# A minibinder on the surface of HPr

The starting design is a 92-residue minibinder modelled with two helices lying against an HPr family phosphocarrier protein from Bacillota. Every structure and change in binding described here is a computational prediction, not an experimental observation.

Target sequence: MVEEKVVLDNDIGLMGRPAANFIQTAKKFLADVYLERDHKVFNGKSIMSVLSMGAGKGAKFTLRTDGPDEKEALEALLTYLKHDITLY

Starting design: SVEEFLKNVEDALKEVFETIHENQGTKIDMKYSFDEKEGKNILRIKAIKKNGEVRKIRLANASIEEIIEIFDKGFDKFLTGELEEYLEELSQ

Predicted starting complex, target first:
Amino acid sequence: MVEEKVVLDNDIGLMGRPAANFIQTAKKFLADVYLERDHKVFNGKSIMSVLSMGAGKGAKFTLRTDGPDEKEALEALLTYLKHDITLY
Amino acid sequence: SVEEFLKNVEDALKEVFETIHENQGTKIDMKYSFDEKEGKNILRIKAIKKNGEVRKIRLANASIEEIIEIFDKGFDKFLTGELEEYLEELSQ
């Protein structure tokens, strides 16, 4: 199990197309993906769970991955959240 | 409650429906209401396929967990290009 704290810097946050792209990336990995915000845990492979987190611009949460490819999953999702989320 | 859950995600979910429409042409609308005649809460999903065919899905007294499962699976099918097949299965 590995984790890292994230602060969203894009205008929309983790909603709409950014959320869809996050899910698409997360589902490439075998590891479970979790987002923890305000003492609640959300399933990072569930579009409904991610949307229910309500993470807008500047939102802070912990990204956690747990599984055989957990390090690769964490790195890919962090790259997405820190760099690629603003491309569209 | 289901009403509260759907209200909290409604705006974000509409953006996902717009993304699906932009990518595949399928237009999705959702309504949740109490049906006084049957005494049940009904979630209605209407999908208009790219070719114009309409599919209507009606879920009586669905739990939050059931609603999550249906939309999560629907989104997974959208990602694999199988959304329209899934909508047909649900509309039976």
């Amino acid at each position: 199990m590995v984790e890292e704290k994230v602060v969203l810097d894009n205008d929309i946050g983790l909603m709409g197309r950014p959320a869809a792209n996050f899910i698409q990336t997360a589902k490439k990995f075998l590891a479970d993906v979790y987002l923890e915000r305000d003492h609640k845990v959300f399933n990072g492979k569930s579009i409904m769970s991610v949307l229910s987190m309500g993470a807008g611009k500047g939102a802070k949460f912990t990204l956690r991955t747990d599984g055989p490819d957990e390090k690769e999953a964490l790195e890919a999702l962090l790259t997405y959240l820190k760099h690629d989320i603003t491309l569209y | 409650s289901v009403e509260e859950f759907l209200k909290n995600v409604e705006d974000a979910l509409k953006e996902v429906f717009e993304t699906i429409h932009e990518n595949q042409g399928t237009k999705i609308d959702m309504k949740y209401s109490f049906d006084e005649k049957e005494g049940k809460n009904i979630l209605r999903i209407k999908a208009i396929k790219k070719n114009g065919e309409v599919r209507k899905i009606r879920l009586a007294n669905a739990s939050i967990e059931e609603i999550i499962e249906i939309f999560d699976k629907g989104f997974d099918k959208f990602l694999t290009g199988e959304l329209e097949e899934y909508l047909e299965e649900l509309s039976q």

The binder's first helix runs past the target's M15–G16 loop and its helical residues I47, M48, L51 and S52. The second meets target S46, I47 and M48 and continues to the helix bearing A20, I23, Q24 and K27. Each variant is compared with its parent, the best design at that point. Substitutions always refer to the binder.

## The first helix at M48 and G16

F5K puts a lysine in place of a phenylalanine that rests on target M48. Computed binding goes down sharply, and the variant has no reliable docked position. A flexible, charged side chain is probably a poor substitute for a ring covering methionine.

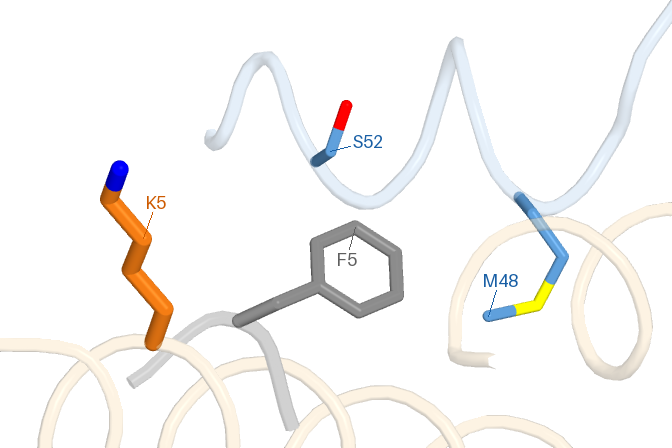
F5K near target M48 and S52, with the old side chain gray, the new one orange and target residues blue. Dashes in these pictures mark polar contacts in a single prediction; the discussion ignores those that don't recur across predictions.

E15Y replaces the glutamate lying against target G16. The variant is predicted to bind far more weakly, and its placement is uncertain. Glycine lets a partner approach the backbone closely, and a long, rigid tyrosine may not fit there.

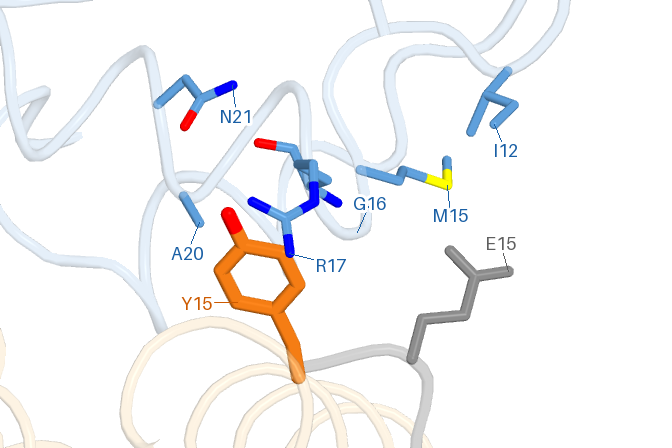
E15Y laid onto the parent's pose, near target M15, G16, R17 and A20.

E15D shortens the same glutamate while keeping its charge. This is predicted to destabilize the complex. Aspartate only grazes target G16 and R17, suggesting that negative charge is not enough without the reach.

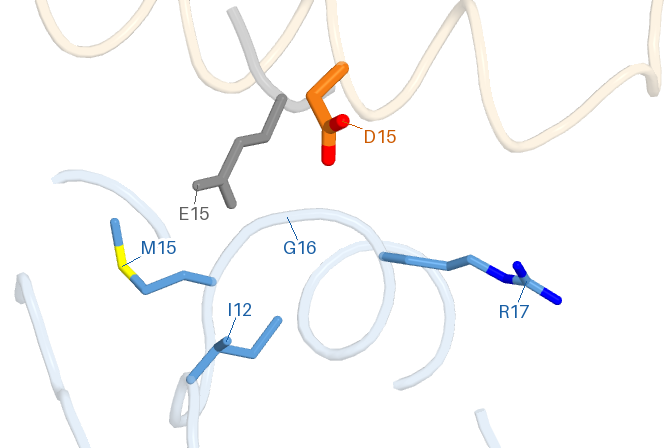
E15D beside target M15, G16 and R17.

## The central hydrophobic surface and its border

F75L exchanges the ring that spans target A20, I23 and I47 for leucine. Computed binding falls steeply, leaving no dependable model of the complex. Leucine is also hydrophobic, but it is probably too small to bridge these residues from two target helices.

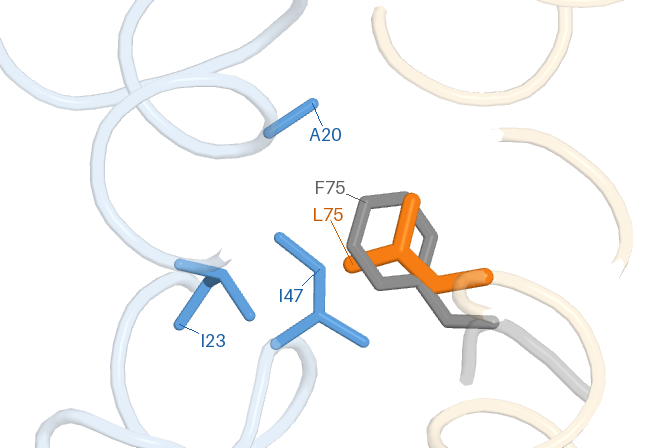
F75L with target A20, I23 and I47.

I68W enlarges a side chain that touches target M48. Computed binding is essentially unchanged, so the parent stays. Tryptophan keeps M48 and reaches target S52, while neighboring contacts shuffle: binder V16, for example, trades target I47 for A20, and binder T19 meets target R17. The position seems to have room for bulk without benefiting from it.

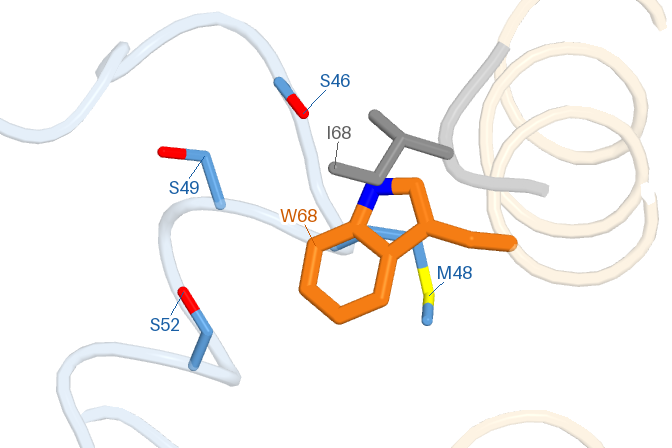
I68W near target S46, M48, S49 and S52.

L13F enlarges a leucine that only brushes target M48 and L51. The variant is predicted to bind more weakly and cannot be placed with confidence. A light contact need not mean spare room, and the ring may crowd the interface or the binder's own core.

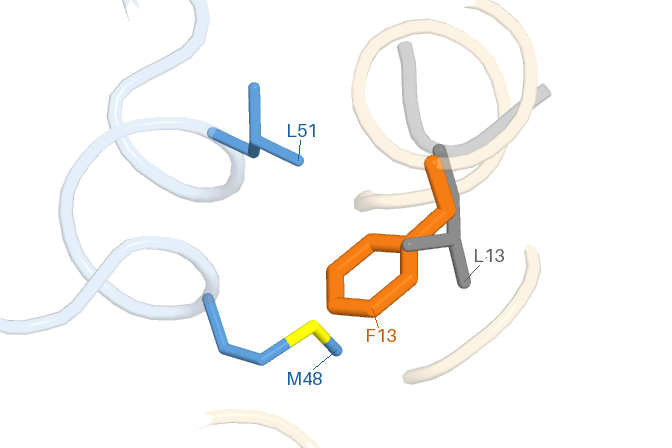
L13F laid onto the parent's pose, with target M48 and L51.

D76E lengthens the aspartate that forms a salt bridge with target K27. The substitution is predicted to destabilize the complex, and no trustworthy pose emerges. Because the charge is preserved, the likely difficulty is the placement or added flexibility of the carboxylate.

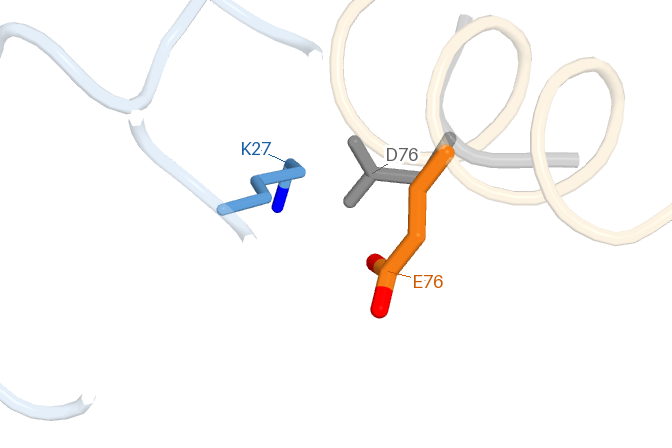
D76E opposite target K27.

V9I adds a methyl group to the valine sitting on target L51 and S52. Computed binding goes up, and this variant becomes the parent. Isoleucine contacts target M48 and S52, so the extra carbon plausibly improves packing around the methionine while preserving the branched shape.

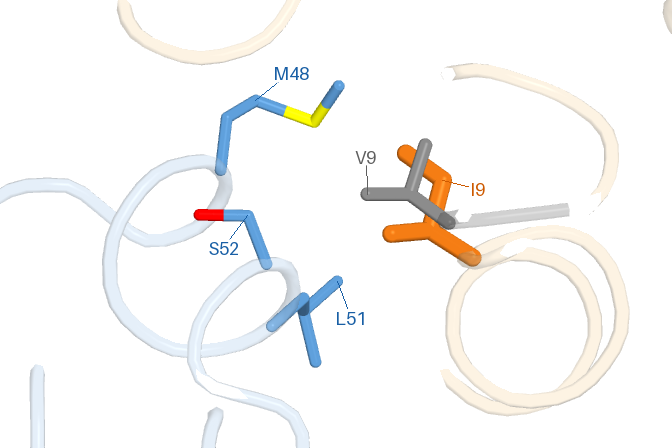
V9I among target M48, L51 and S52.

## The G16–N21 stretch and the flanking contacts

A12S/T19F alters an alanine that touches target L51 in this parent and a threonine that skims target R17. The variant is predicted to bind more tightly, and both substitutions are carried forward. Serine retains L51 and hydrogen-bonds to the backbone of target G16, while phenylalanine lies across target A20 and N21. Either the small polar anchor or the broader cover could explain the gain, and the pairing does not separate them.

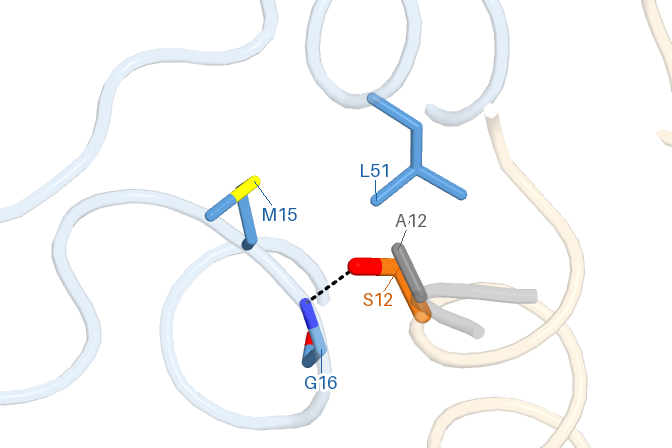
A12S beside target M15, G16 and L51.

F19I replaces that new ring on target A20 and N21 with isoleucine. Computed binding drops. Isoleucine touches target R17 instead, which suggests that a flat aromatic face covers this part of the helix better than a compact, branched side chain.

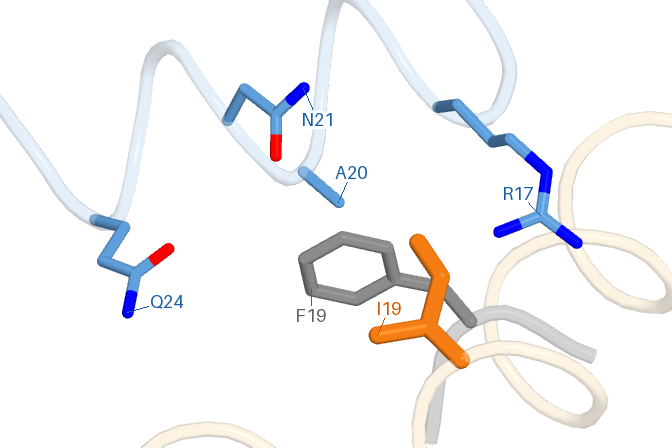
F19I near target R17, A20, N21 and Q24.

E15H/L79I changes the glutamate on target G16 and the leucine on target Q24. Predicted binding holds about level, and neither substitution is kept. Histidine stays against G16, isoleucine meets target Q24 and K27, and binder F19 also reaches Q24. However, the hydrogen bond from binder S12 disappears, as does a salt bridge between binder E18 and target R17. Gains and losses may cancel, though their individual sizes are unknown.

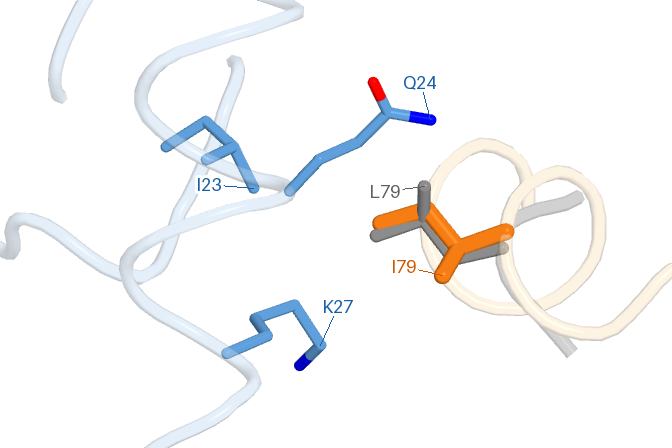
L79I near target I23, Q24 and K27.

## Around I47 and M48

I68T makes the isoleucine on target M48 smaller and more polar. It is predicted to stabilize the complex and joins the parent. Threonine still touches M48, so the contacts do not explain the improvement. Given that tryptophan is also tolerated, this may be a partly exposed position where a hydroxyl is comfortable.

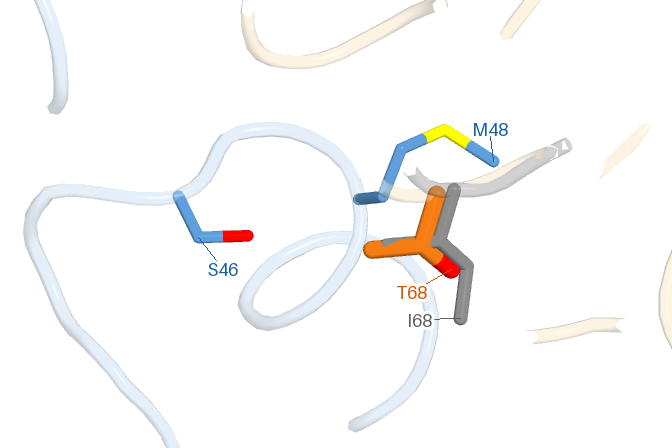
I68T beside target S46 and M48.

V16L lengthens the valine resting on target I47. Computed binding goes down. Leucine makes only glancing contact with target A20, I47 and L51, while binder S12 loses its hydrogen bond and binder F19 loses target N21. The larger side chain may nudge the helix out of its close fit.

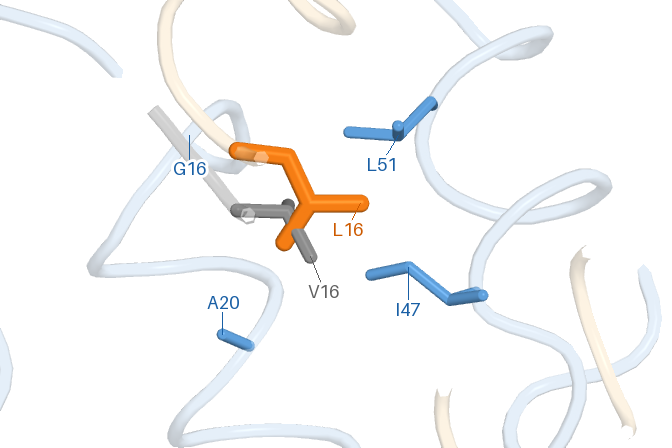
V16L among target G16, A20, I47 and L51.

F71H puts histidine in place of another phenylalanine on target M48. The variant is predicted to bind much more weakly, with no convincing docked arrangement. Histidine keeps a ring, but its smaller size and polar nitrogens probably suit this hydrophobic setting poorly.

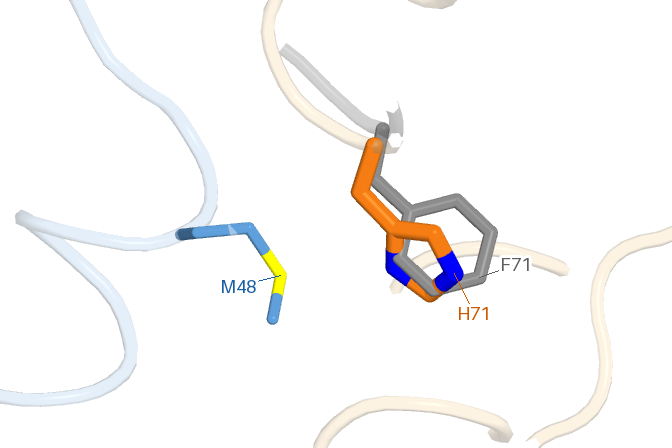
F71H next to target M48.

## Combined coverage from S46 to the R17–K27 helix

L79K introduces a positive charge at a leucine that now contacts both target Q24 and K27. It is predicted to destabilize the complex severely. Lysine makes scant contact with either, and binder V16 shifts from target I47 to G16. Lost packing and repulsion from target K27 and nearby K28 are likely causes.

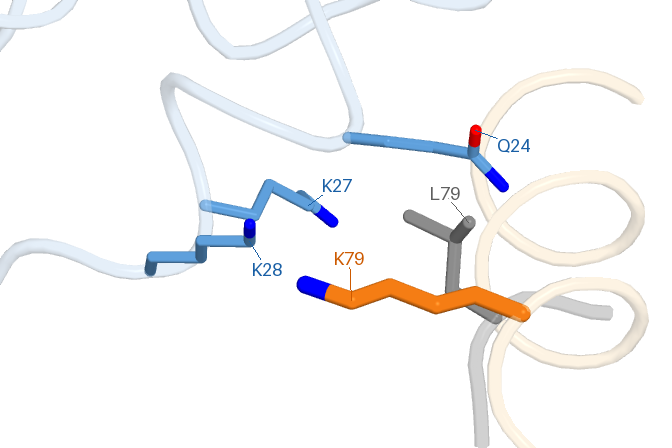
L79K facing target Q24, K27 and K28.

D72N/L79F enlarges that leucine and neutralizes an aspartate that hydrogen-bonds to target S46 and the backbone of I47 and M48. Computed binding declines. Asparagine keeps the bonds to S46 and M48 but loses the one to I47. Phenylalanine adds target I23 to its contacts, while binder F19 loses target R17. A carboxylate is well suited to the exposed backbone amides at the start of a helix, so D72N is a plausible cause, but L79F may also contribute.

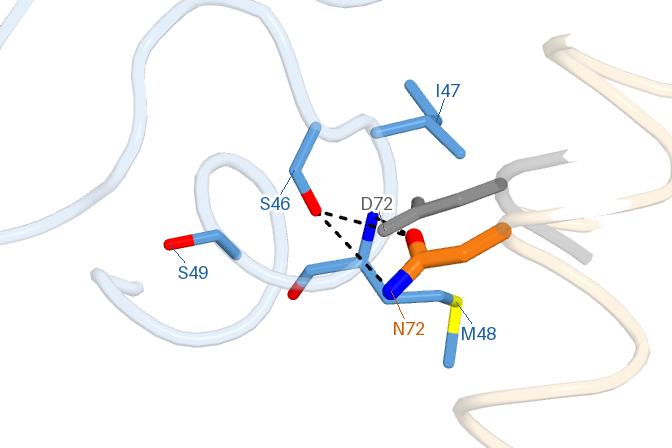
D72N beside target S46, I47, M48 and S49.

S12G/F19A trims the serine bonded to target G16 and the ring now covering target R17, A20 and N21. This variant is predicted to bind more weakly. Glycine loses the hydrogen bond and scarcely meets target G16 or L51, while alanine retains only R17. Both losses could matter, as could glycine's tendency to loosen a helix.

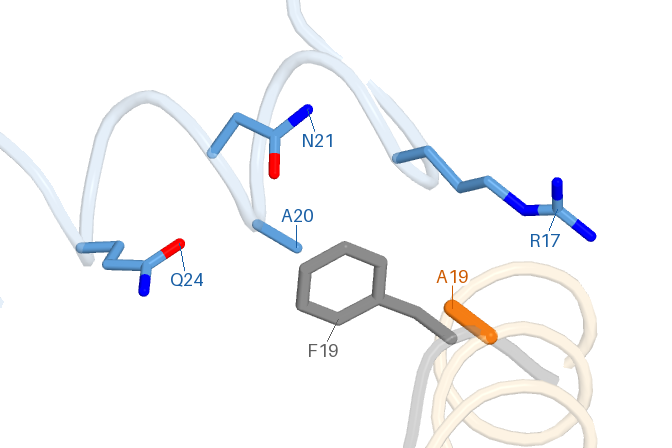
F19A near target R17, A20, N21 and Q24.

## The assembled interface

The best design carries V9I/A12S/T19F/I68T. It is predicted to bind far more tightly than the starting design, and its interface is modelled with confidence.

Final design: SVEEFLKNIEDSLKEVFEFIHENQGTKIDMKYSFDEKEGKNILRIKAIKKNGEVRKIRLANASIEEITEIFDKGFDKFLTGELEEYLEELSQ

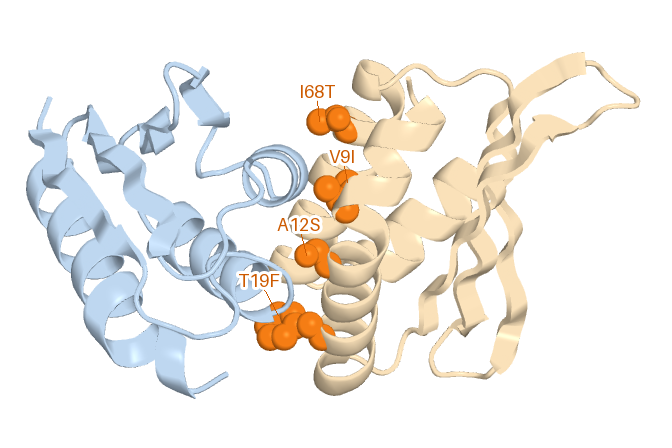
The final complex, with the target pale blue, the binder pale orange and the side chains that differ from the start shown as orange spheres.

The predictions favor close hydrophobic cover of target I47, M48 and L51. On the binder, that means phenylalanines at 5 and 71 and isoleucine at 9 around M48, leucine at 13, a compact valine at 16, and phenylalanine at 75 bridging to target A20 and I23. Position 68 is more permissive, with threonine preferred.

Around this core, they favor binder S12 at the target's G16 backbone together with F19 across target R17, A20 and N21. Binder E15 and E22 also engage R17 in the final model, though E22 is untested. Aspartates suit binder position 72, at target S46 and the adjoining backbone, and position 76, at target K27, with an aliphatic residue at 79.

The predictions argue against polar replacements for the binder's rings on target M48, smaller side chains at 19 or 75, extra bulk at 13 or 16, tyrosine at 15, and positive charge at 79. Even swapping one acid for the other at 15 or 76 lowers computed binding, so this target appears to need the right side-chain length as well as the right chemistry.